# Side-chain substitutions in a nanobody against an Acinetobacter connector protein

The target was a head-tail connector protein from Acinetobacter, possibly a single domain of it.

Target sequence: MAINALEVVSLELARLQCAVDEGDFDPLLQHYIEAALDYCLNQIDDPEINSVEKVPRQIKQSMLLLIAEWFKNRESTIDGAALEIPNGVKTMLMQCRNWYGGELPEV

Starting nanobody sequence: QVQLQESGGGLVQAGGSLRLSCAKSGRTYGIYGIGWFRQAPGKEREFVAAISLSDGSTNYADSVKGRFTILRDKGMNTAYLQMNSLEPEDTAVYYCAALLGPDLKYPIAGFWGQGTQVTVSS

Predicted complex (target, then binder):
């Protein structure tokens, strides 16, 4: 999969989500944007999502929530902890998997 | 989906050595590193060591530098934590984690193993 995460969530949108100006946080935000897409794609686990146009919008929403949560808690990594995945995002991605990334029930 | 399994924990005397293994299986997309964390009873989980799956660079907590070594195999499916000169204060449940994103200085643990107990007796 060769999806450019910045095409799904731009640095500009991530700055807006985190209420920060262009500048010193951009490398960290880019790290979060890339990590967020990687997590969401691993959770959905659908090889047909292989281009930006195929990324469900719920993945974009989940990415924004992850970026905001990680940014809010970013000082945990300074204290020797890792950032983690919030349960609410896990729930949202499981719902997305049922509609976009997994098989839909035949009715 | 990424799955992680720790092994190699156990009881060891102070001054002894132990080697933990973390086997990663499933989809490998977007996993940039493997990290080890530990949690003693009543304490917060803390970082121990990380290794990049791309270039093999490593990072260690100050408390384990010189005693612990993190390694990976060529297949990039297994990471090891070699623990030497063990002290009772190293007693904890050790967790491996799959690290997301390209910058391991800011570890994001996307997937966790279930943990393996290490007990260091005096």
């Amino acid at each position: 999969m060769a999806i450019n995460a910045l095409e799904v969530v731009s640095l500009e949108l991530a700055r807006l989500q985190c209420a920060v100006d262009e500048g010193d946080f951009d490398p960290l935000l880019q790290h979060y944007i890339e990590a967020a897409l990687d997590y969401c794609l691993n959770q959905i686990d659908d090889p047909e999502i292989n281009s930006v146009e195929k990324v469900p919008r719920q993945i974009k929403q989940s990415m924004l929530l992850l970026i905001a949560e990680w940014f809010k808690n970013r000082e945990s990594t300074i204290d020797g902890a890792a950032l983690e995945i919030p349960n609410g995002v896990k729930t949202m991605l499981m719902q997305c998997r049922n509609w976009y990334g997994g098989e839909l029930p035949e009715v | 989906q990424v799955q992680l399994q720790e092994s190699g924990g156990g009881l060891v005397q102070a001054g002894g050595s132990l080697r933990l293994s973390c086997a990663k299986s499933g989809r490998t997309y977007g996993i940039y590193g493997i990290g080890w964390f530990r949690q003693a009873p009543g304490k917060e989980r803390e970082f121990v060591a990380a290794i990049s799956l791309s270039d093999g660079s490593t990072n260690y907590a100050d408390s384990v530098k010189g005693r612990f070594t993190i390694l990976r195999d060529k297949g990039m499916n297994t990471a090891y934590l070699q623990m030497n000169s063990l002290e009772p204060e190293d007693t904890a449940v050790y967790y491996c984690a799959a690290l997301l994103g390209p910058d391991l200085k800011y570890p994001i643990a996307g997937f966790w193993g279930q943990g393996t107990q290490v007990t260091v007796s005096s």

The site combined a helical surface, including target H31, Y32, E34, D38, Y39 and W70, with loops around D45 and L83. Numbering is sequential along each chain and follows no antibody scheme.

All structures and binding changes were computed, and none was confirmed by measurement. Each variant was compared with its parent sequence, the best design up to that point.

## D103T

The predicted verdict on D103T was reduced binding. In the parent, CDR3 residue D103 rested against target H31 and hydrogen-bonded to it through the backbone. The variant could not be placed reliably, but threonine's branching may have strained that part of the loop.

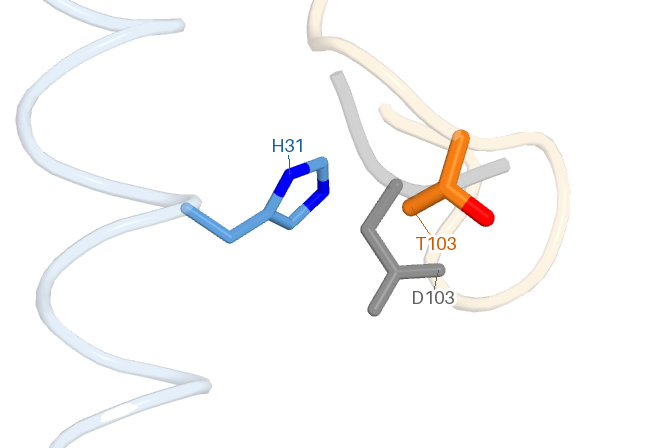
D103T beside target H31, with the old side chain gray, the new one orange and the target blue. Dashes in these pictures mark polar contacts in a single prediction; a bond that most other predictions lack is treated as absent in the text.

## L100F, Y106W and G110L

This variant's modelled interaction lost much of the parent's strength. Within CDR3, L100 had lain against target A35 and Y39, Y106 against L28 and H31, and G110 had grazed Y39 and I85. No dependable complex emerged; three enlargements at once may have overfilled the interface.

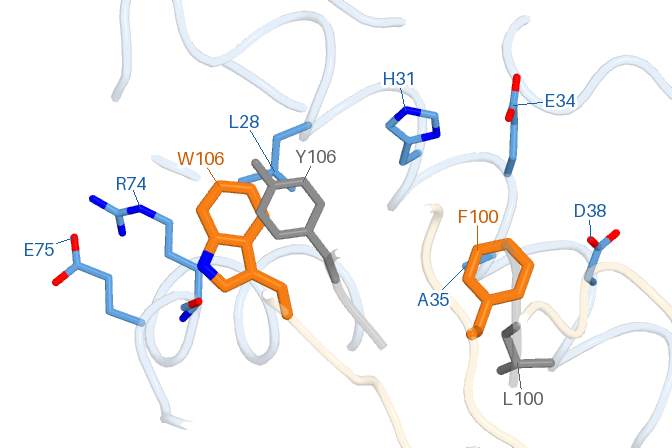
Y106W and L100F near target L28, H31, A35 and D38.

## G101R and F111I

Carrying G101R and F111I, the binder was predicted to be severely impaired. CDR3's G101 had skimmed target H31, A35 and D38, while F111 contacted Y39 and N42. The new arrangement was uncertain, so either crowding by arginine or loss of the aromatic ring could have been responsible.

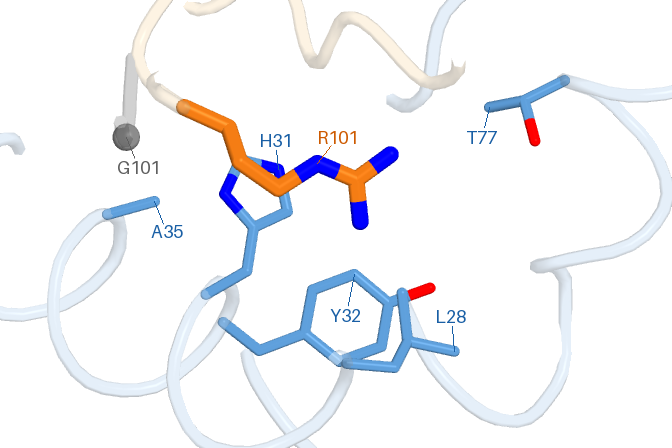
G101R laid onto the parent's pose, near target H31, Y32 and A35.

## R27Q, G101T and G110S

This variant was expected to fall far short of the parent. CDR1's R27 had formed a salt bridge with target D45 and a hydrogen bond to the L41 backbone. Glutamine lacks that charge, and both CDR3 glycines gained side chains close to the target. Without a credible complex, these effects could not be separated.

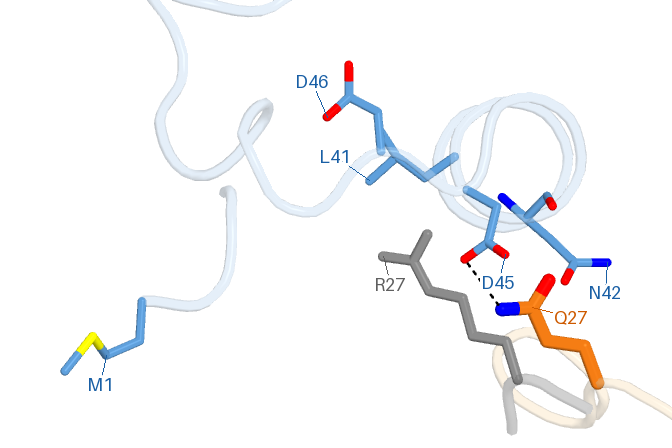
R27Q near target L41, N42 and D45.

## G30L

G30L made the computed interaction much weaker. This CDR1 glycine had only brushed target D38, and the variant found no convincing placement. The position may have needed glycine's backbone freedom, or lacked room for leucine.

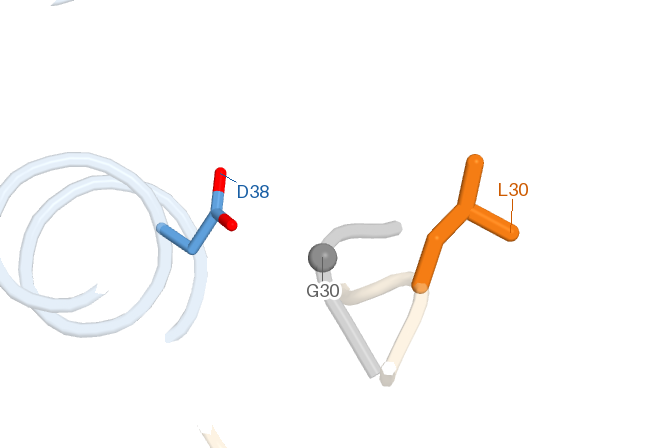
G30L laid onto the parent's pose, beside target D38.

## L100W and A109S

The prediction for L100W with A109S was sharply reduced binding, with no trustworthy structure. Tryptophan may have fitted poorly where leucine met target A35 and Y39. CDR3's A109 had made a backbone-to-backbone hydrogen bond with target L83, which serine could in principle keep, though its effect was not isolated.

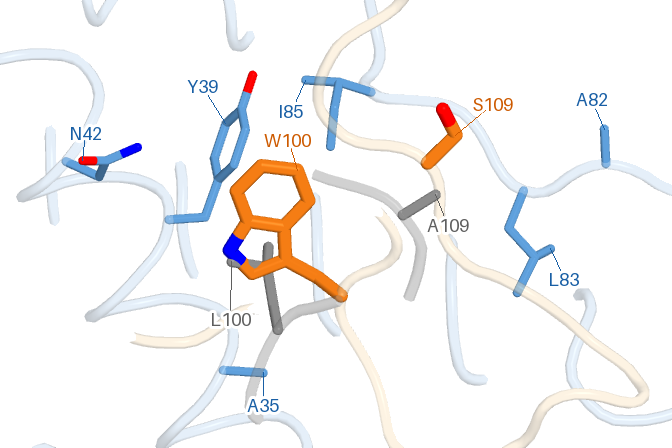
L100W and A109S near target A35, Y39 and L83.

## Y32A, L100I and I108Y

This variant's predicted interaction was far weaker than the parent's. Binder Y32, in CDR1, had scarcely reached target D38, but CDR3's I108 had nestled among target H31, Y32, W70 and L83. Tyrosine may have been too large there, and isoleucine reshaped position 100, but the complex was too uncertain to assign a cause.

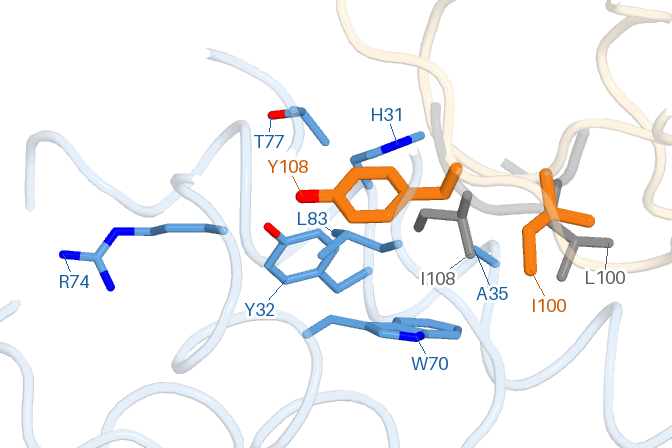
I108Y and L100I laid onto the parent's pose, near target Y32, A35, W70 and L83.

## I108V and G110A

Carrying I108V and G110A, the binder was greatly improved in predicted binding. V108 lost the contact with target H31 but kept Y32, W70 and L83. A110 settled against target Y39 and I85, which glycine had only grazed. Elsewhere, binder R27 gained contact with target P47 and lost its hydrogen bond to L41.

Removing one carbon and adding another nearby plausibly refined the hydrophobic fit, though neither substitution was tested alone. Both were carried forward.

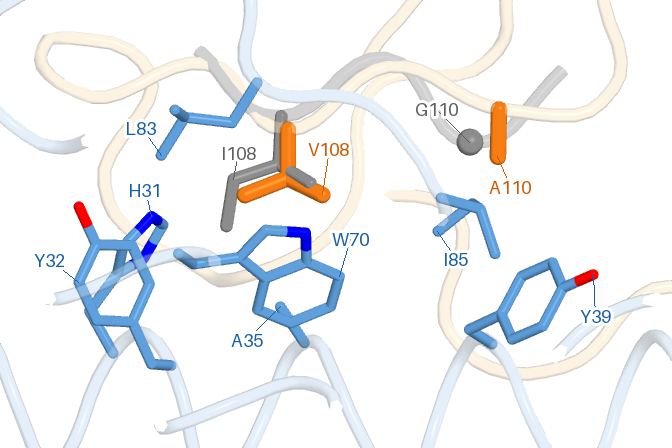
I108V and G110A among target Y32, Y39, W70, L83 and I85.

## Y32R

Binder Y32R underperformed the new parent in the prediction. Arginine formed salt bridges with target E34 and D38, which tyrosine had hardly reached. Binder R27 gained a backbone hydrogen bond to N42 but lost P47, and binder Q1 lost its bond to D45. Those losses, or the cost of stripping water from charged groups, may have outweighed the gains.

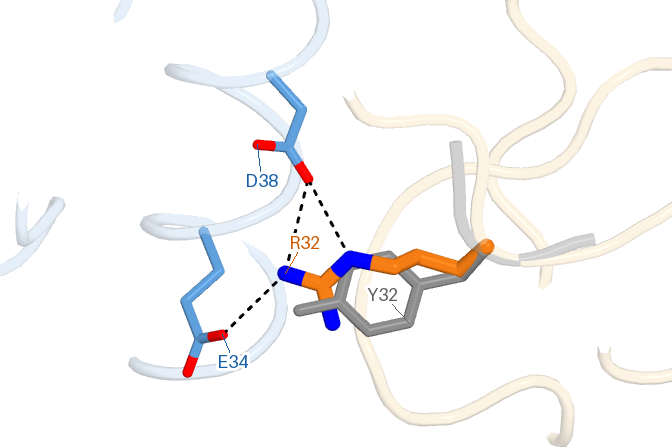
Binder Y32R with target E34 and D38.

## Y29I

Y29I made the modelled interaction weaker. In CDR1, isoleucine kept the contact with target L41 and the backbone hydrogen bond to N42, but no longer lay against N42. Binder Q1 also lost its bond to target Q43. The flat ring probably covered this patch better.

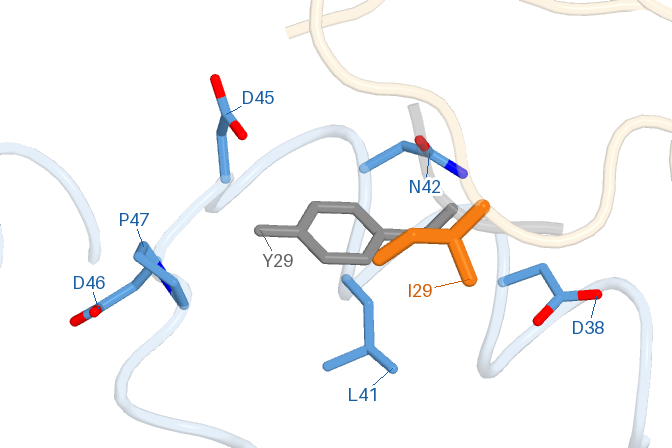
Y29I near target D38, L41 and N42.

## Y32R, P102Y and A109V

The computed verdict on this trio was improved binding. CDR3's P102 had touched target H31 and E34; tyrosine added Q30 and hydrogen bonds to the backbone of P27 and H31. Binder R32 formed a salt bridge with E34, while V109 lost the backbone bond to L83.

Elsewhere, binder L100 gained target D38, and Y106 gained target Y32 and R74. Binder Q1 lost its hydrogen bonds, and P107 left A82. Since Y32R alone had hurt, the gain seemed to depend on the other substitutions. All three entered the parent sequence.

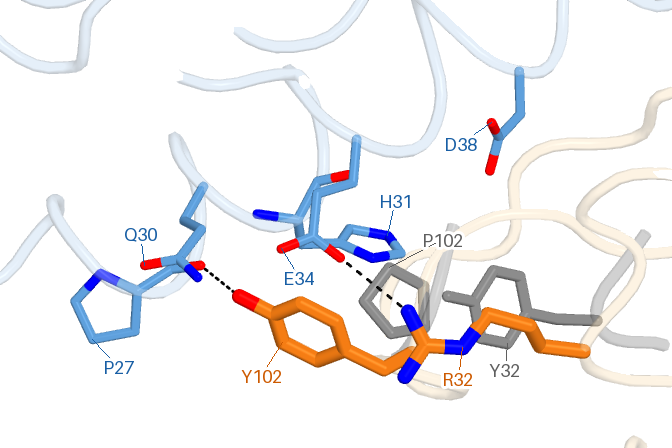
P102Y and binder Y32R near target P27, Q30, H31, E34 and D38.

## D103E and F111H

This variant's predicted interaction lost strength against the parent. E103 preserved aspartate's contacts with target H31, whereas H111 lost phenylalanine's contact with N42 and made no lasting replacement. That suggested the smaller, more polar ring was the cost, although glutamate could have contributed.

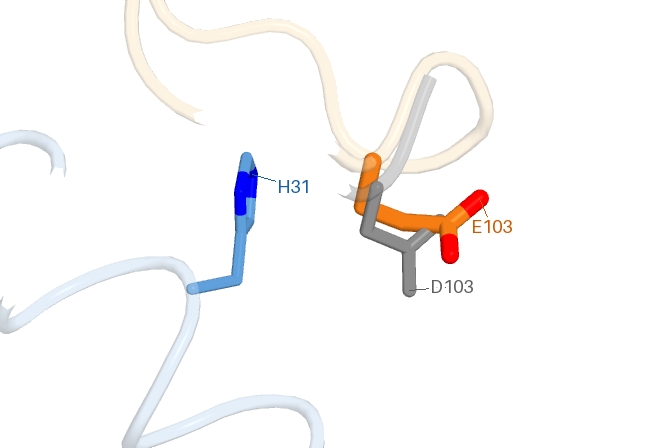
D103E beside target H31.

## Y29S and L100K

With Y29S and L100K, the binder was expected to be badly impaired, and its position was unresolved. Serine removed the ring that had covered target L41 and N42. Lysine put a charge where leucine had met A35, D38 and Y39, and the nearby aspartate may not have compensated for the lost hydrophobic fit.

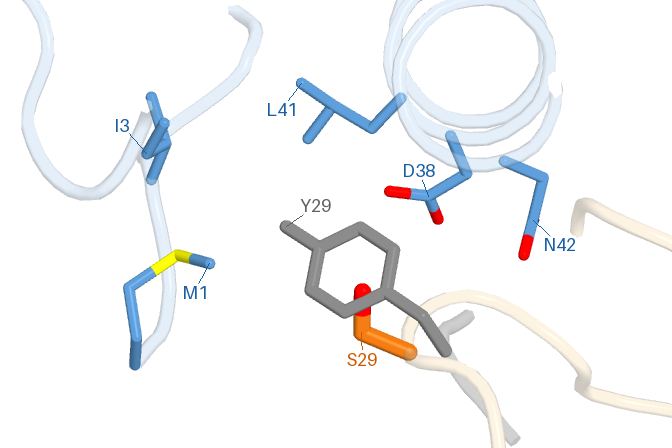
Y29S laid onto the parent's pose, near target D38, L41 and N42.

## Y106F and V108N

This pair fell far below the parent in predicted binding and gave no reliable complex. Phenylalanine removed a hydroxyl from a residue touching target L28, Y32, R74 and I78. Asparagine brought a polar amide among target Y32, A35, W70 and L83, a plausible penalty that was not tested separately.

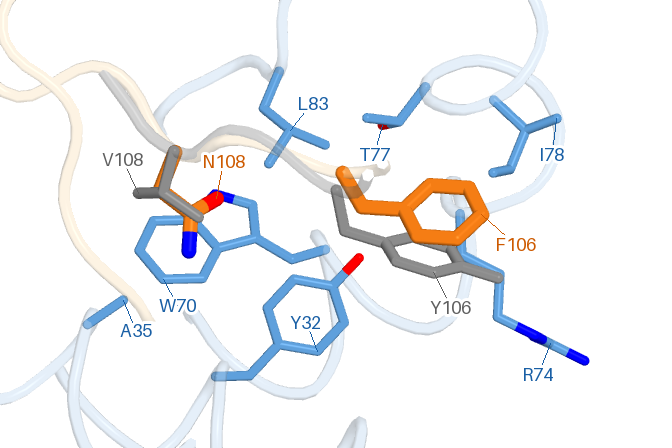
Y106F and V108N laid onto the parent's pose, near target Y32, W70, R74 and L83.

## Y102L

Y102L weakened the modelled interaction. Leucine kept only the backbone hydrogen bond to target H31, losing tyrosine's other bonds and its contacts along Q30, H31 and E34. Binder P107 also left target T77. This single substitution suggested that tyrosine's ring and hydroxyl suited the helix surface.

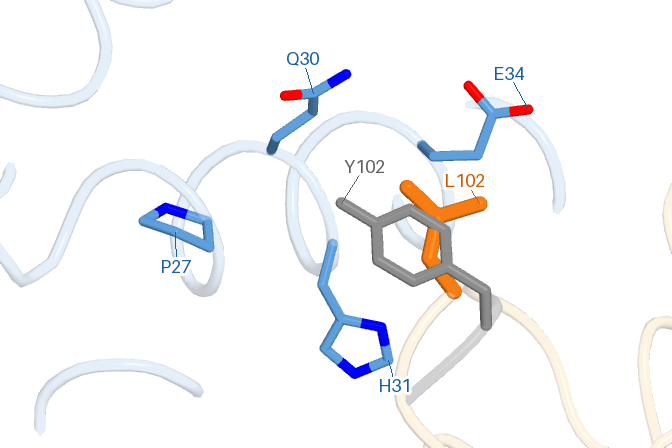
Y102L beside target P27, Q30, H31 and E34.

## I34M

The predicted verdict on I34M was improved binding, and it joined the parent sequence. Neither side chain at this CDR1 position held a persistent target contact, and binder P107 lost T77. The contacts did not explain the gain; methionine may have adjusted the nanobody's internal packing.

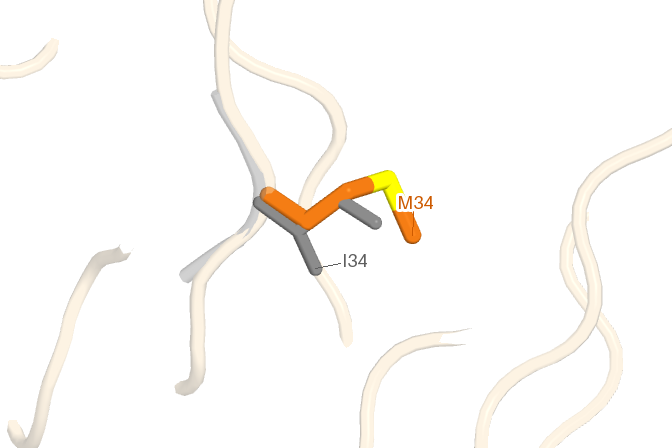
Binder I34M, with no target residue close enough to draw.

## D103S, Y106V and P107I

This variant's computed interaction was much weaker than the parent's, with no clear binding arrangement. Valine could hardly match Y106's reach across target L28, Y32, R74, T77 and I78. Serine shortened the side chain beside target H31, and replacing P107, which only brushed the target, may have loosened CDR3.

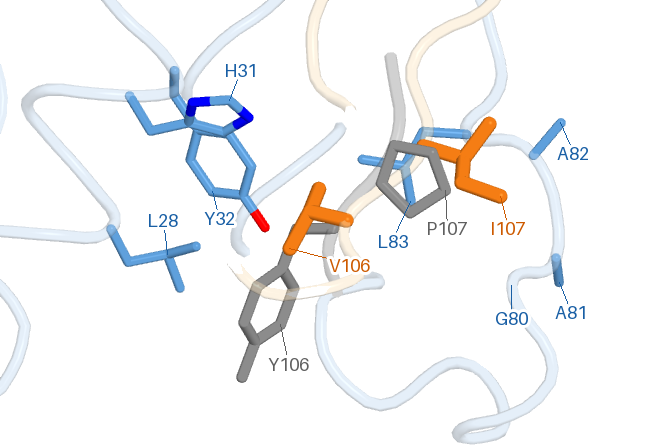
Y106V and P107I near target L28, H31, Y32 and L83.

## The final design

The best design carried Y32R, I34M, P102Y, I108V, A109V and G110A. It was predicted to bind far better than the start, with a confidently modelled interface.

Final sequence: QVQLQESGGGLVQAGGSLRLSCAKSGRTYGIRGMGWFRQAPGKEREFVAAISLSDGSTNYADSVKGRFTILRDKGMNTAYLQMNSLEPEDTAVYYCAALLGYDLKYPVVAFWGQGTQVTVSS

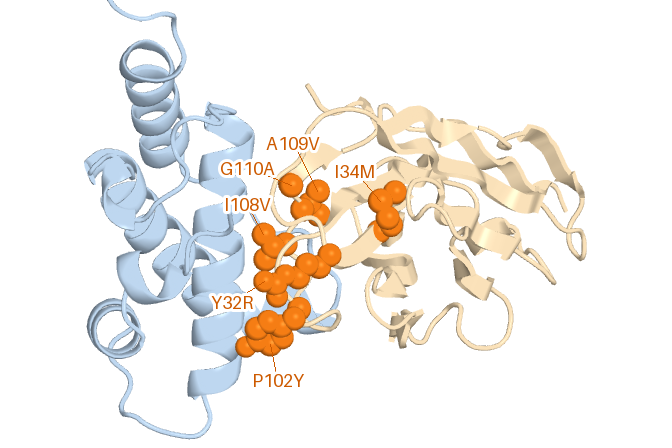
The final complex, with the target pale blue, the binder pale orange and the substituted side chains as orange spheres.

## What this target wants from a binder

The predictions favored a CDR3 with closely fitted hydrophobic side chains: valine at 108 against target Y32, W70 and L83, introduced together with alanine at 110, and leucine at 100 against A35 and Y39. Around these, they favored aromatics, with Y102 along the helix bearing target H31, Y106 reaching from L28 to I78, and Y29 and F111 at N42.

Charge contributed at the edges, where binder R27 paired with target D45 and R32 with E34, though R32 was unfavorable when introduced alone. Binder D103 stayed against target H31, framework F37, F47 and W112 met the G80–A82 loop, and M34 apparently helped indirectly.

The clearest things to avoid were leucine at binder position 30, threonine at 103, and aliphatic replacements for Y29 or Y102. Variants that changed L100, G101 or Y106, or put a bulky or polar residue at 108, also scored poorly in predicted binding, but always alongside other substitutions, so those warnings are less certain.